# Reshaping a nanobody against an ArnR1-like protein

The target was an ArnR1-like winged helix-turn-helix domain-containing protein from Nitrososphaerota, possibly a single domain of it, and the binder was a 118-residue nanobody. All structures and binding outcomes here were computed, and none was measured.

Target sequence: MPLNAAGWSNRGWLEIIEFILLMCENGARKTHVMYRCNLNSKQINQYLEFLLDSGMLEMIQERPSSKRYIYKTTDLGKKFIAHYKQLASLFTKAPPPSLT

Starting design: EVQLVESGGGLVQPGGSLRLSCAASDYTLSDNLNGWYRQAPGKGREFVAAIFFGDLTSYADSVKGRFTISRDNSKNTVYLQMNSLRAEDTAVYYCAAFVPDRGLKSYWGQGTQVTVSS

Modelled complex:
């Protein structure tokens, strides 16, 4: 049974990003992140792609010469965590585009 | 639709300076994470600098002390001041905006070429 996306609709995407970045501070496998966040595969791929593209996460080898990669929070990602509350208030204040 | 337009690239000698600009339309840059990324031929895209809401900044180690990111909210523009340029800074430089509240969208400019050559 997939982890329930319906309970997910009550969490903000900034809360999810912050949680992923916290879990990955010392490195984490994708399946561990997916399980802890209660996300399905499609949802976790969206978040991971966004975080990798922004440079808040990076993929590294779990061990030297390992074919397995894990996700680790970068210094940029750590700065994002530190200012989460400030960023959350700005991200949720998108006014209508009637700007003059 | 969100559009980001970079400018200010060009050819410069080692030790020289350039200022890149990124102007946004249909989107307010000050609301999100804004950054500069670069891609050299045959290499992956790498993080250069970011500015968070307010005045918080982050830099890649390779550019720290030489590059400065800034934002002019009245012009809806983000800048990258590049000083003490080196050959390894040669790349296409992209401006990006990362917008989680629009379905985890990222927006990228077309890129501007920076070439550092003697």
């Amino acid at each position: 049974m997939p982890l329930n996306a319906a309970g997910w609709s009550n969490r903000g995407w900034l809360e999810i990003i912050e949680f992923i970045l916290l879990m990955c501070e010392n490195g984490a496998r994708k399946t561990h992140v997916m399980y802890r966040c209660n996300l399905n595969s499609k949802q976790i791929n969206q978040y991971l792609e966004f975080l990798l593209d922004s440079g808040m996460l990076e993929m590294i080898q779990e061990r030297p010469s390992s074919k397995r990669y894990i996700y680790k929070t970068t210094d940029l990602g750590k700065k994002f965590i530190a200012h989460y509350k400030q960023l959350a208030s700005l991200f949720t204040k998108a006014p209508p585009p009637s700007l003059t | 639709e969100v559009q980001l337009v970079e400018s200010g690239g060009g050819l410069v000698q080692p030790g020289g300076s350039l200022r890149l600009s990124c102007a946004a339309s249909d989107y307010t840059l000050s609301d999100n994470l804004n950054g500069w990324y670069r891609q050299a031929p045959g290499k992956g895209r790498e993080f250069v600098a970011a500015i968070f809401f307010g005045d918080l900044t982050s830099y890649a180690d390779s550019v720290k002390g030489r590059f400065t990111i800034s934002r002019d909210n009245s012009k809806n523009t983000v800048y990258l001041q590049m000083n003490s340029l080196r050959a390894e800074d040669t790349a296409v430089y992209y401006c990006a905006a990362f917008v989680p509240d629009r379905g985890l969208k990222s927006y990228w400019g077309q890129g501007t070429q920076v070439t550092v050559s003697s």

Residues are numbered sequentially along each chain, not by an antibody scheme.

The starting nanobody lay across a mostly helical, hydrophobic surface. In CDR3, its F98, P100, D101 and L104 covered the patch around the target's W13, Y47 and F50. In CDR2, its F52, F53, L56 and S58 followed the target helix from L76 to L87. L33 in CDR1 met the target's M56. The framework also took part, with F47 against the target's L76 and Y37 hydrogen-bonded to the target's backbone at S54.

Each new design added substitutions to the best nanobody so far, called the working design.

## S58F and L104A

S58 in CDR2 rested against the target's K79, and L104 in CDR3 against its Q46, Y47 and F50. Compared with the starting design, the S58F and L104A variant ranked far lower for predicted binding and was dropped.

It could not be placed reliably on the target. Alanine may have left a hydrophobic gap, or phenylalanine may have crowded the CDR2 contact.

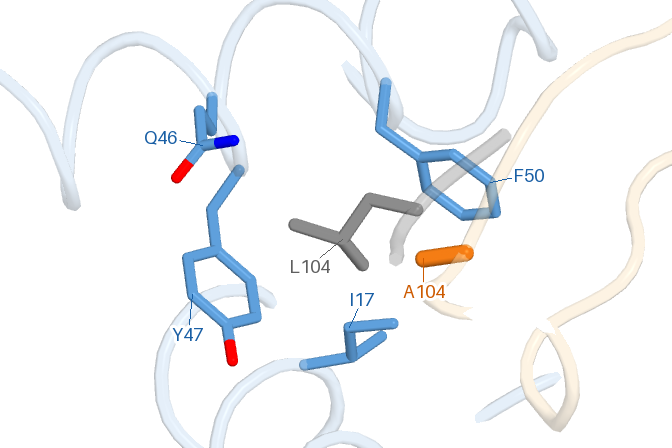
L104A overlaid on the earlier pose, with the old side chain gray, the new one orange, and target I17, Q46, Y47 and F50 blue. These views use one predicted model apiece and draw its polar contacts as dashes; the text counts only contacts that most of the models share.

## F52Y and D101W

F52 in CDR2 touched the target's L76, K79 and F80, while D101 in CDR3 touched its W13. Predicted affinity after F52Y and D101W turned out lower, so neither was kept.

Y52 traded the target's K79 for L87. W101 only grazed the target's W13, which the binder's L104 now reached. The added hydroxyl may have suited its oily surroundings poorly, or the weakened contact at 101 may have been costly.

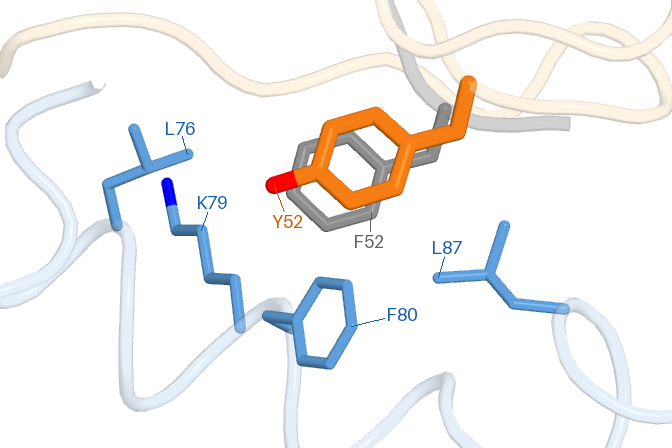
F52Y beside target L76, K79, F80 and L87.

## N32D

N32 in CDR1 had no lasting contact with the target. The computed effect of N32D on binding was roughly neutral, and the starting design stayed.

Aspartate found no steady partner either, which probably explains why the added charge mattered little.

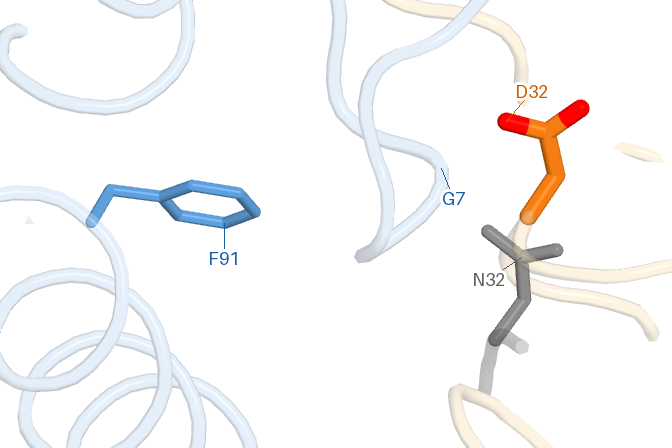
N32D with target G7 and F91.

## P100Y and S106W

In CDR3, P100 sat against the target's W13, I17 and F50, and S106 brushed its D53. With P100Y and S106W, the modelled grip was far looser than before, and both were discarded.

No dependable binding arrangement emerged. Two large aromatic side chains may have been too much for the loop, although either alone could have been responsible.

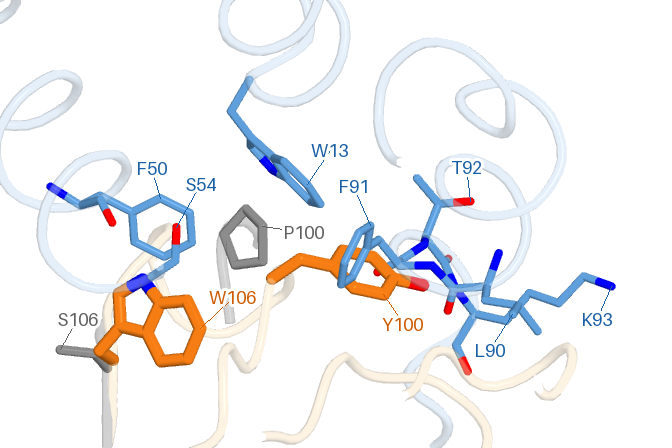
P100Y and S106W overlaid on the earlier pose, with target residues including W13, F50, S54 and F91.

## L56R and L104M

L56 in CDR2 leaned on the target's H83, and L104 on its Q46, Y47 and F50. Against the working design, the L56R and L104M variant ranked lower for predicted binding and was set aside.

The old contacts survived. R56 also hydrogen-bonded to the target's Q86, and M104 reached its I17, so contacts alone do not explain the decline. Holding two more flexible side chains still may have cost more than they gained.

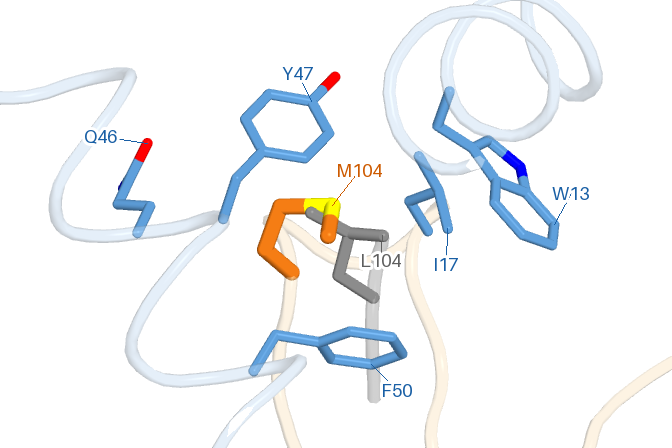
L104M among target W13, I17, Q46, Y47 and F50.

## F53L and S106K

F53 in CDR2 lay against the target's L87, while S106 in CDR3 just reached its D53. Predicted affinity following F53L and S106K came out higher, and this became the working design.

K106 formed salt bridges with the target's E49 and D53 and lay along F50 and D53. The binder's L53 touched target H83 as well as L87. The nanobody also shifted, bringing its L33 and S58 onto target L76 and moving its P100 from target W13 to L14. Pairing a positive side chain with an acidic patch is a plausible reason for the gain, though the smaller leucine may have contributed.

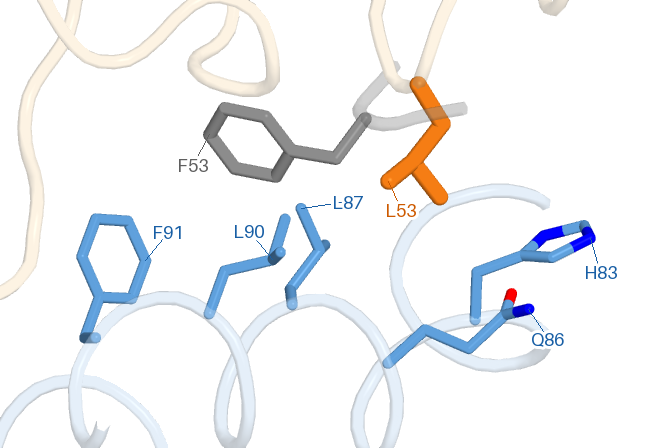
F53L beside target H83, Q86, L87, L90 and F91.

## F52Y and K106N

The binder's F52 now touched target L76, K79, F80 and H83, and its K106 paired with target E49 and D53. The predicted effect of F52Y and K106N on binding was strongly detrimental, and the pair was rejected.

The complex was too uncertain to interpret. Short, neutral asparagine cannot form salt bridges, and tyrosine may have added a penalty of its own.

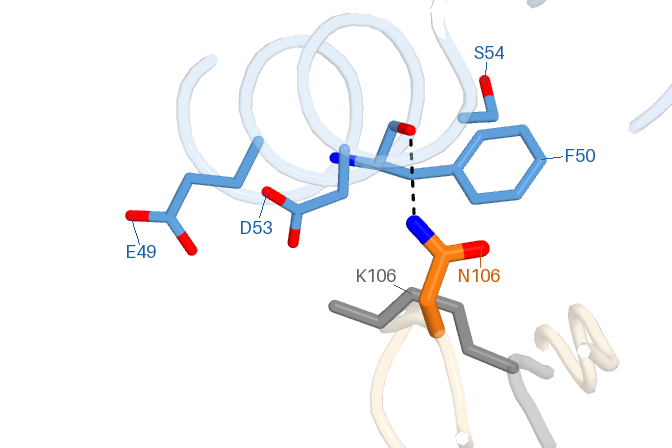
K106N with target E49, F50, D53 and S54.

## S58A and G103E

S58 in CDR2 contacted the target's L76, and G103 in CDR3 skimmed its W13. The S58A and G103E variant's predicted hold was much looser, so the working design stood.

No convincing pose was found. Glycine permits backbone shapes that glutamate resists, so CDR3 may have been distorted, but losing the serine hydroxyl could also have mattered.

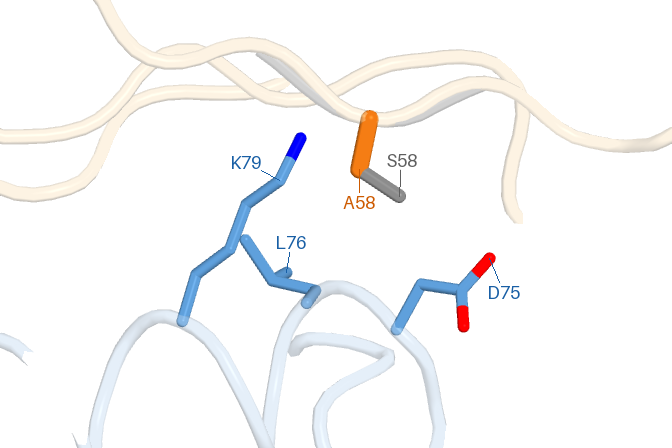
S58A overlaid on the earlier pose, near target D75, L76 and K79.

## L33Q and F52K

L33 in CDR1 touched the target's M56 and L76, and F52 in CDR2 its L76, K79, F80 and H83. Next to the working design, the L33Q and F52K variant ranked far lower for computed binding and was dropped.

Its position on the target was unresolved. Both substitutions put polar groups where hydrophobic side chains had met the target, and burying those groups was probably costly.

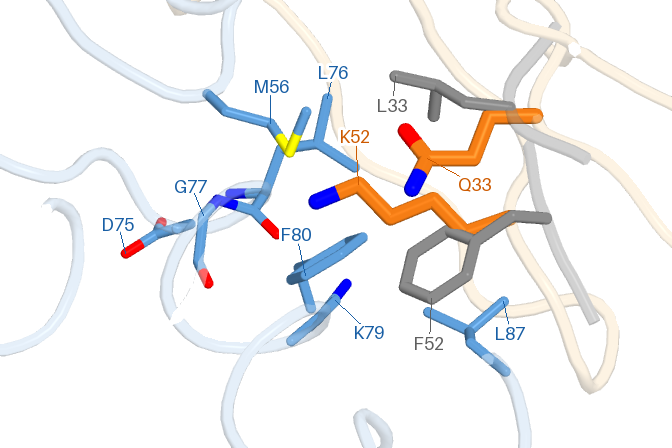
F52K and L33Q overlaid on the earlier pose, with target residues including M56, L76, K79 and F80.

## G103D and L104P

In CDR3, G103 lightly touched the target's W13, while L104 nestled among its W13, I17, Q46, Y47 and F50. Expected affinity after G103D and L104P was far lower, and neither was retained.

There was no trustworthy pose to inspect. Removing a flexible glycine and placing proline next door may have bent the loop while also sacrificing leucine's contacts.

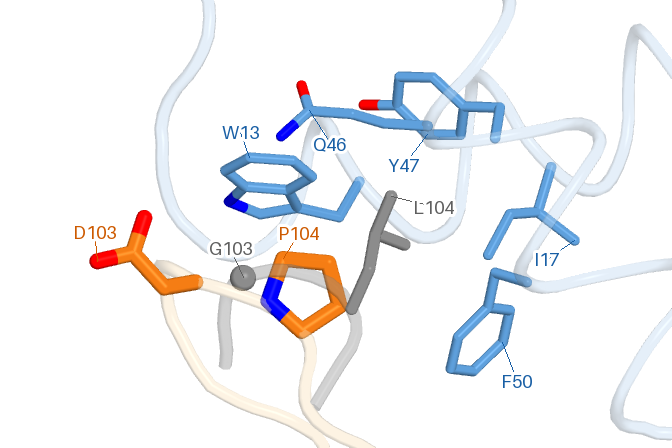
L104P and G103D overlaid on the earlier pose, with target W13, I17, Q46, Y47 and F50.

## D31E

D31 in CDR1 had no consistent partner on the target. The effect of D31E on predicted binding was about neutral, and it was not adopted.

The longer glutamate still made no stable contact. The binder's L33 and S58 lost touch with target L76, and its L53 with target H83, suggesting that these contacts were marginal.

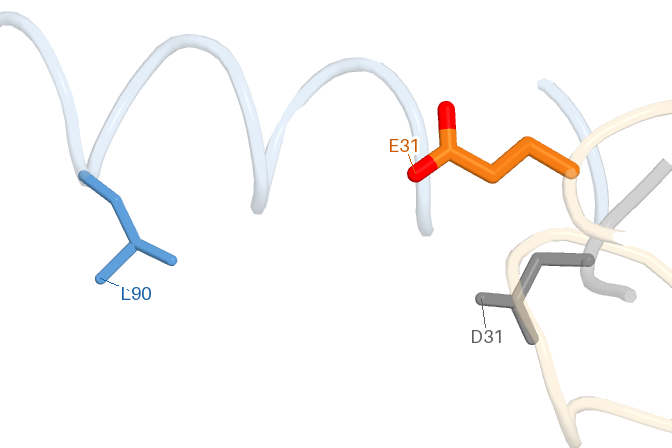
D31E with target L90.

## L104F

L104 in CDR3 occupied the site formed by the target's W13, I17, Q46, Y47 and F50. With L104F alone, the modelled grip was far looser, so leucine stayed.

The variant had no well-defined placement. Since phenylalanine is also hydrophobic, shape was the likely problem: a broad, rigid ring may not fit where branched leucine did.

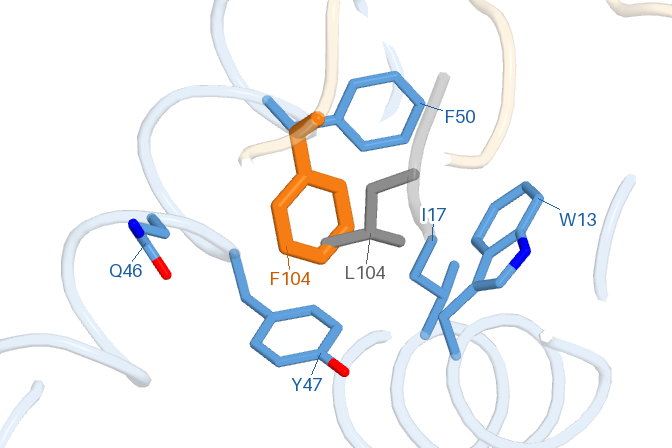
L104F with target W13, I17, Q46, Y47 and F50.

## F52E and K106Y

The binder's F52 lay against target L76, K79, F80 and H83, and its K106 bridged target E49 and D53. Benchmarked against the working design, the F52E and K106Y variant ranked far lower for predicted binding and was discarded.

New contacts could not be assigned with confidence. The pair put charge at a largely hydrophobic site and removed it opposite an acidic one, and either could account for the loss.

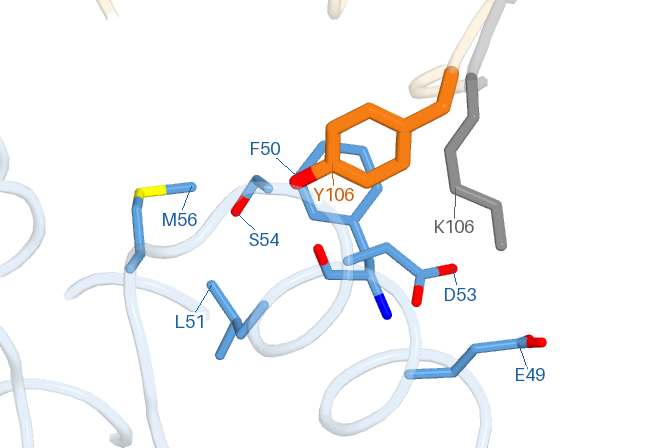
K106Y overlaid on the earlier pose, with target residues including E49, F50 and D53.

## L29R

L29 in CDR1 made no sustained contact with the target. Predicted affinity following L29R turned out higher, and it joined F53L and S106K in the working design.

R29 lay against the target's F91. Elsewhere, the binder's L53 gained target Q86, and its P100 lost target I17. Arginine is long and can rest favorably against an aromatic ring, so it may have extended the interface while replacing an unused hydrophobic side chain.

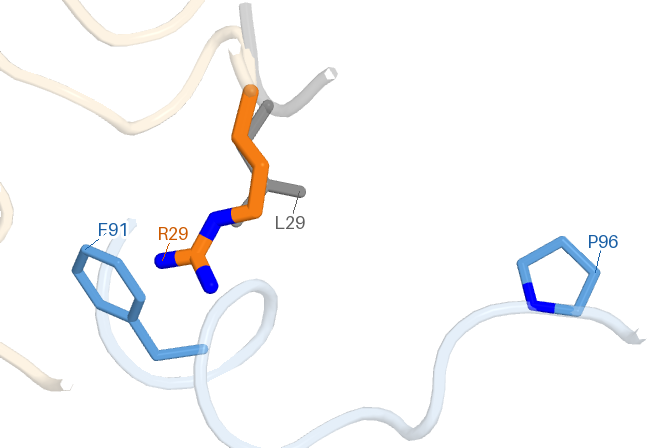
L29R with target F91 and P96.

## F52Y and L53W

In CDR2, F52 now contacted the target's K79, F80 and L87, and L53 its H83, Q86 and L87. The computed effect of F52Y and L53W on binding was severely detrimental, and both were left behind.

No credible complex resulted. Enlarging two neighboring side chains may have pushed CDR2 off the target helix.

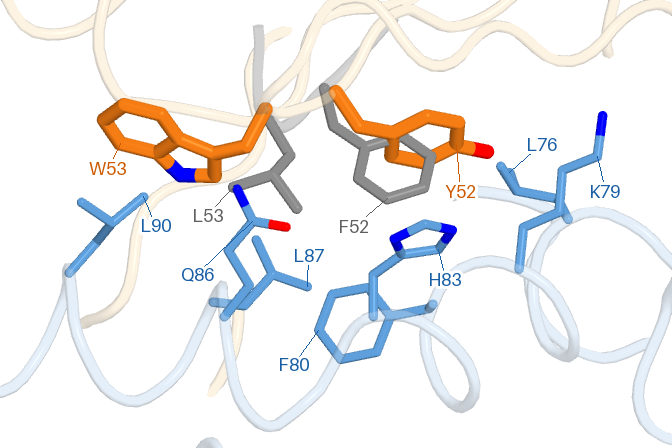
L53W and F52Y overlaid on the earlier pose, with target residues including K79, F80, H83 and L87.

## F52Y and G103H

The binder's F52 touched target K79, F80 and L87, while its G103 grazed target W13 and Q46. The F52Y and G103H variant's predicted grip was far looser, leaving the working design unchanged.

Its pose was uncertain. Every design carrying F52Y or replacing G103 had fared worse, consistent with an unwelcome hydroxyl and a need for glycine's flexibility, but neither change was tested alone.

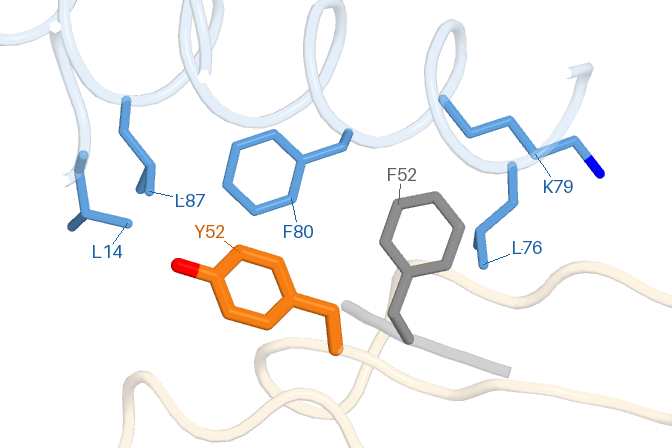
F52Y with target L14, L76, K79, F80 and L87.

## L56I and P100F

L56 in CDR2 touched the target's H83, and P100 in CDR3 its L14, F50 and F91. Compared with the working design, the L56I and P100F variant ranked higher for predicted binding, and both were carried forward.

F100 kept proline's partners and added the target's M56 and F80. I56 touched target K79 as well as H83, while the binder's K106 slipped off target F50. The new ring probably filled a hydrophobic hollow more completely, though isoleucine may share the credit. The earlier P100Y design differed in its hydroxyl, its accompanying S106W and its parent sequence, so it had not ruled out a ring here.

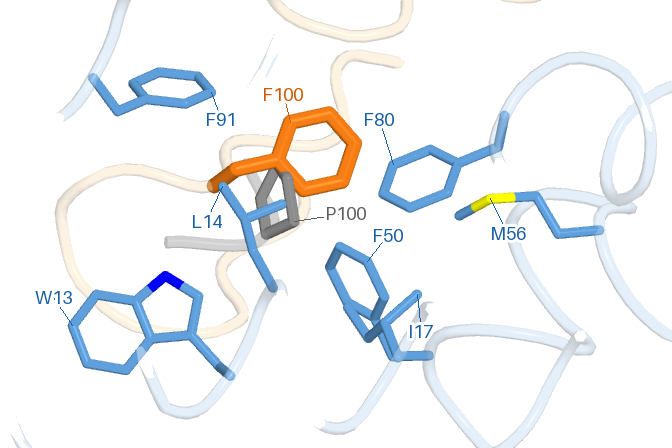
P100F among target W13, L14, I17, F50, M56, F80 and F91.

## D31N and R102S

D31 in CDR1 by now rested on the target's L90 and F91, and R102 in CDR3 brushed its W13. Predicted affinity after D31N and R102S was essentially unchanged, and neither was kept.

Both replacements made the same contacts as before. The binder's K106 regained target F50, and its F52 lost target L87. Neither of the removed charges appeared essential.

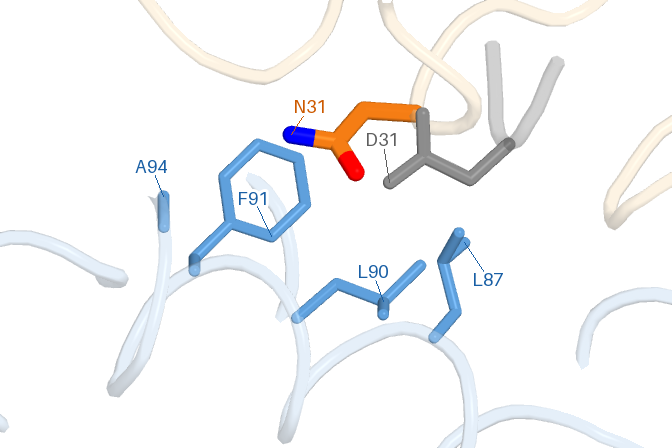
D31N with target L87, L90, F91 and A94.

## V99D

V99 in CDR3 made only glancing contact with the target's F50. The modelled effect of V99D on binding was close to neutral, so valine remained.

D99 was similarly peripheral, while the binder's W108 gained contact with target D53. The charge was probably tolerated because it lay largely outside the interface.

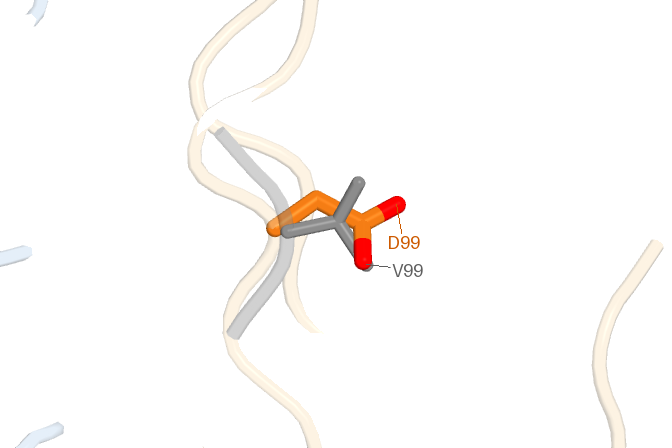
V99D, with no target residue close enough to be drawn.

## The final design

The best design overall carried L29R, F53L, L56I, P100F and S106K. It ranked far above the start for predicted binding, and its interface was modelled with confidence.

Final sequence: EVQLVESGGGLVQPGGSLRLSCAASDYTRSDNLNGWYRQAPGKGREFVAAIFLGDITSYADSVKGRFTISRDNSKNTVYLQMNSLRAEDTAVYYCAAFVFDRGLKKYWGQGTQVTVSS

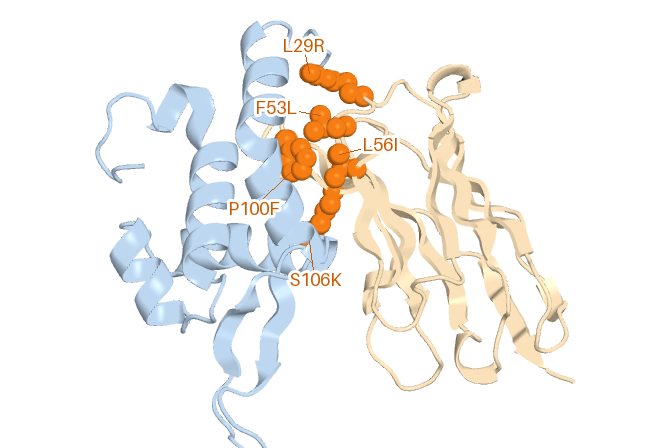
The whole final complex, with the target pale blue, the binder pale orange and side chains that differ from the start as orange spheres.

## What this target wants from a binder

The predictions favored a closely fitted hydrophobic center. In CDR3, that meant phenylalanine at 100 against the target's L14, F50, M56, F80 and F91, and leucine at 104 against its W13, Y47 and F50. In CDR2, it meant phenylalanine at 52 and aliphatic side chains at 53 and 56 along the target helix from L76 to L87. The binder's L33, Y37, F47 and F98 supported these contacts, and its T57 backbone and S58 added hydrogen bonds to that helix.

At the edges, the predictions favored long, positive side chains: lysine at 106 facing the target's E49 and D53, and arginine at 29 against its F91. Of the retained substitutions, only L29R was shown to help on its own. Binder positions 31, 32, 99 and 102 tolerated the changes tried without benefiting.

The clearest thing to avoid was phenylalanine at binder position 104. Paired substitutions also argued, less directly, against other replacements of L104, polar groups at 33 or 52, tryptophan at 53, and giving up S58, G103 or the positive charge at 106.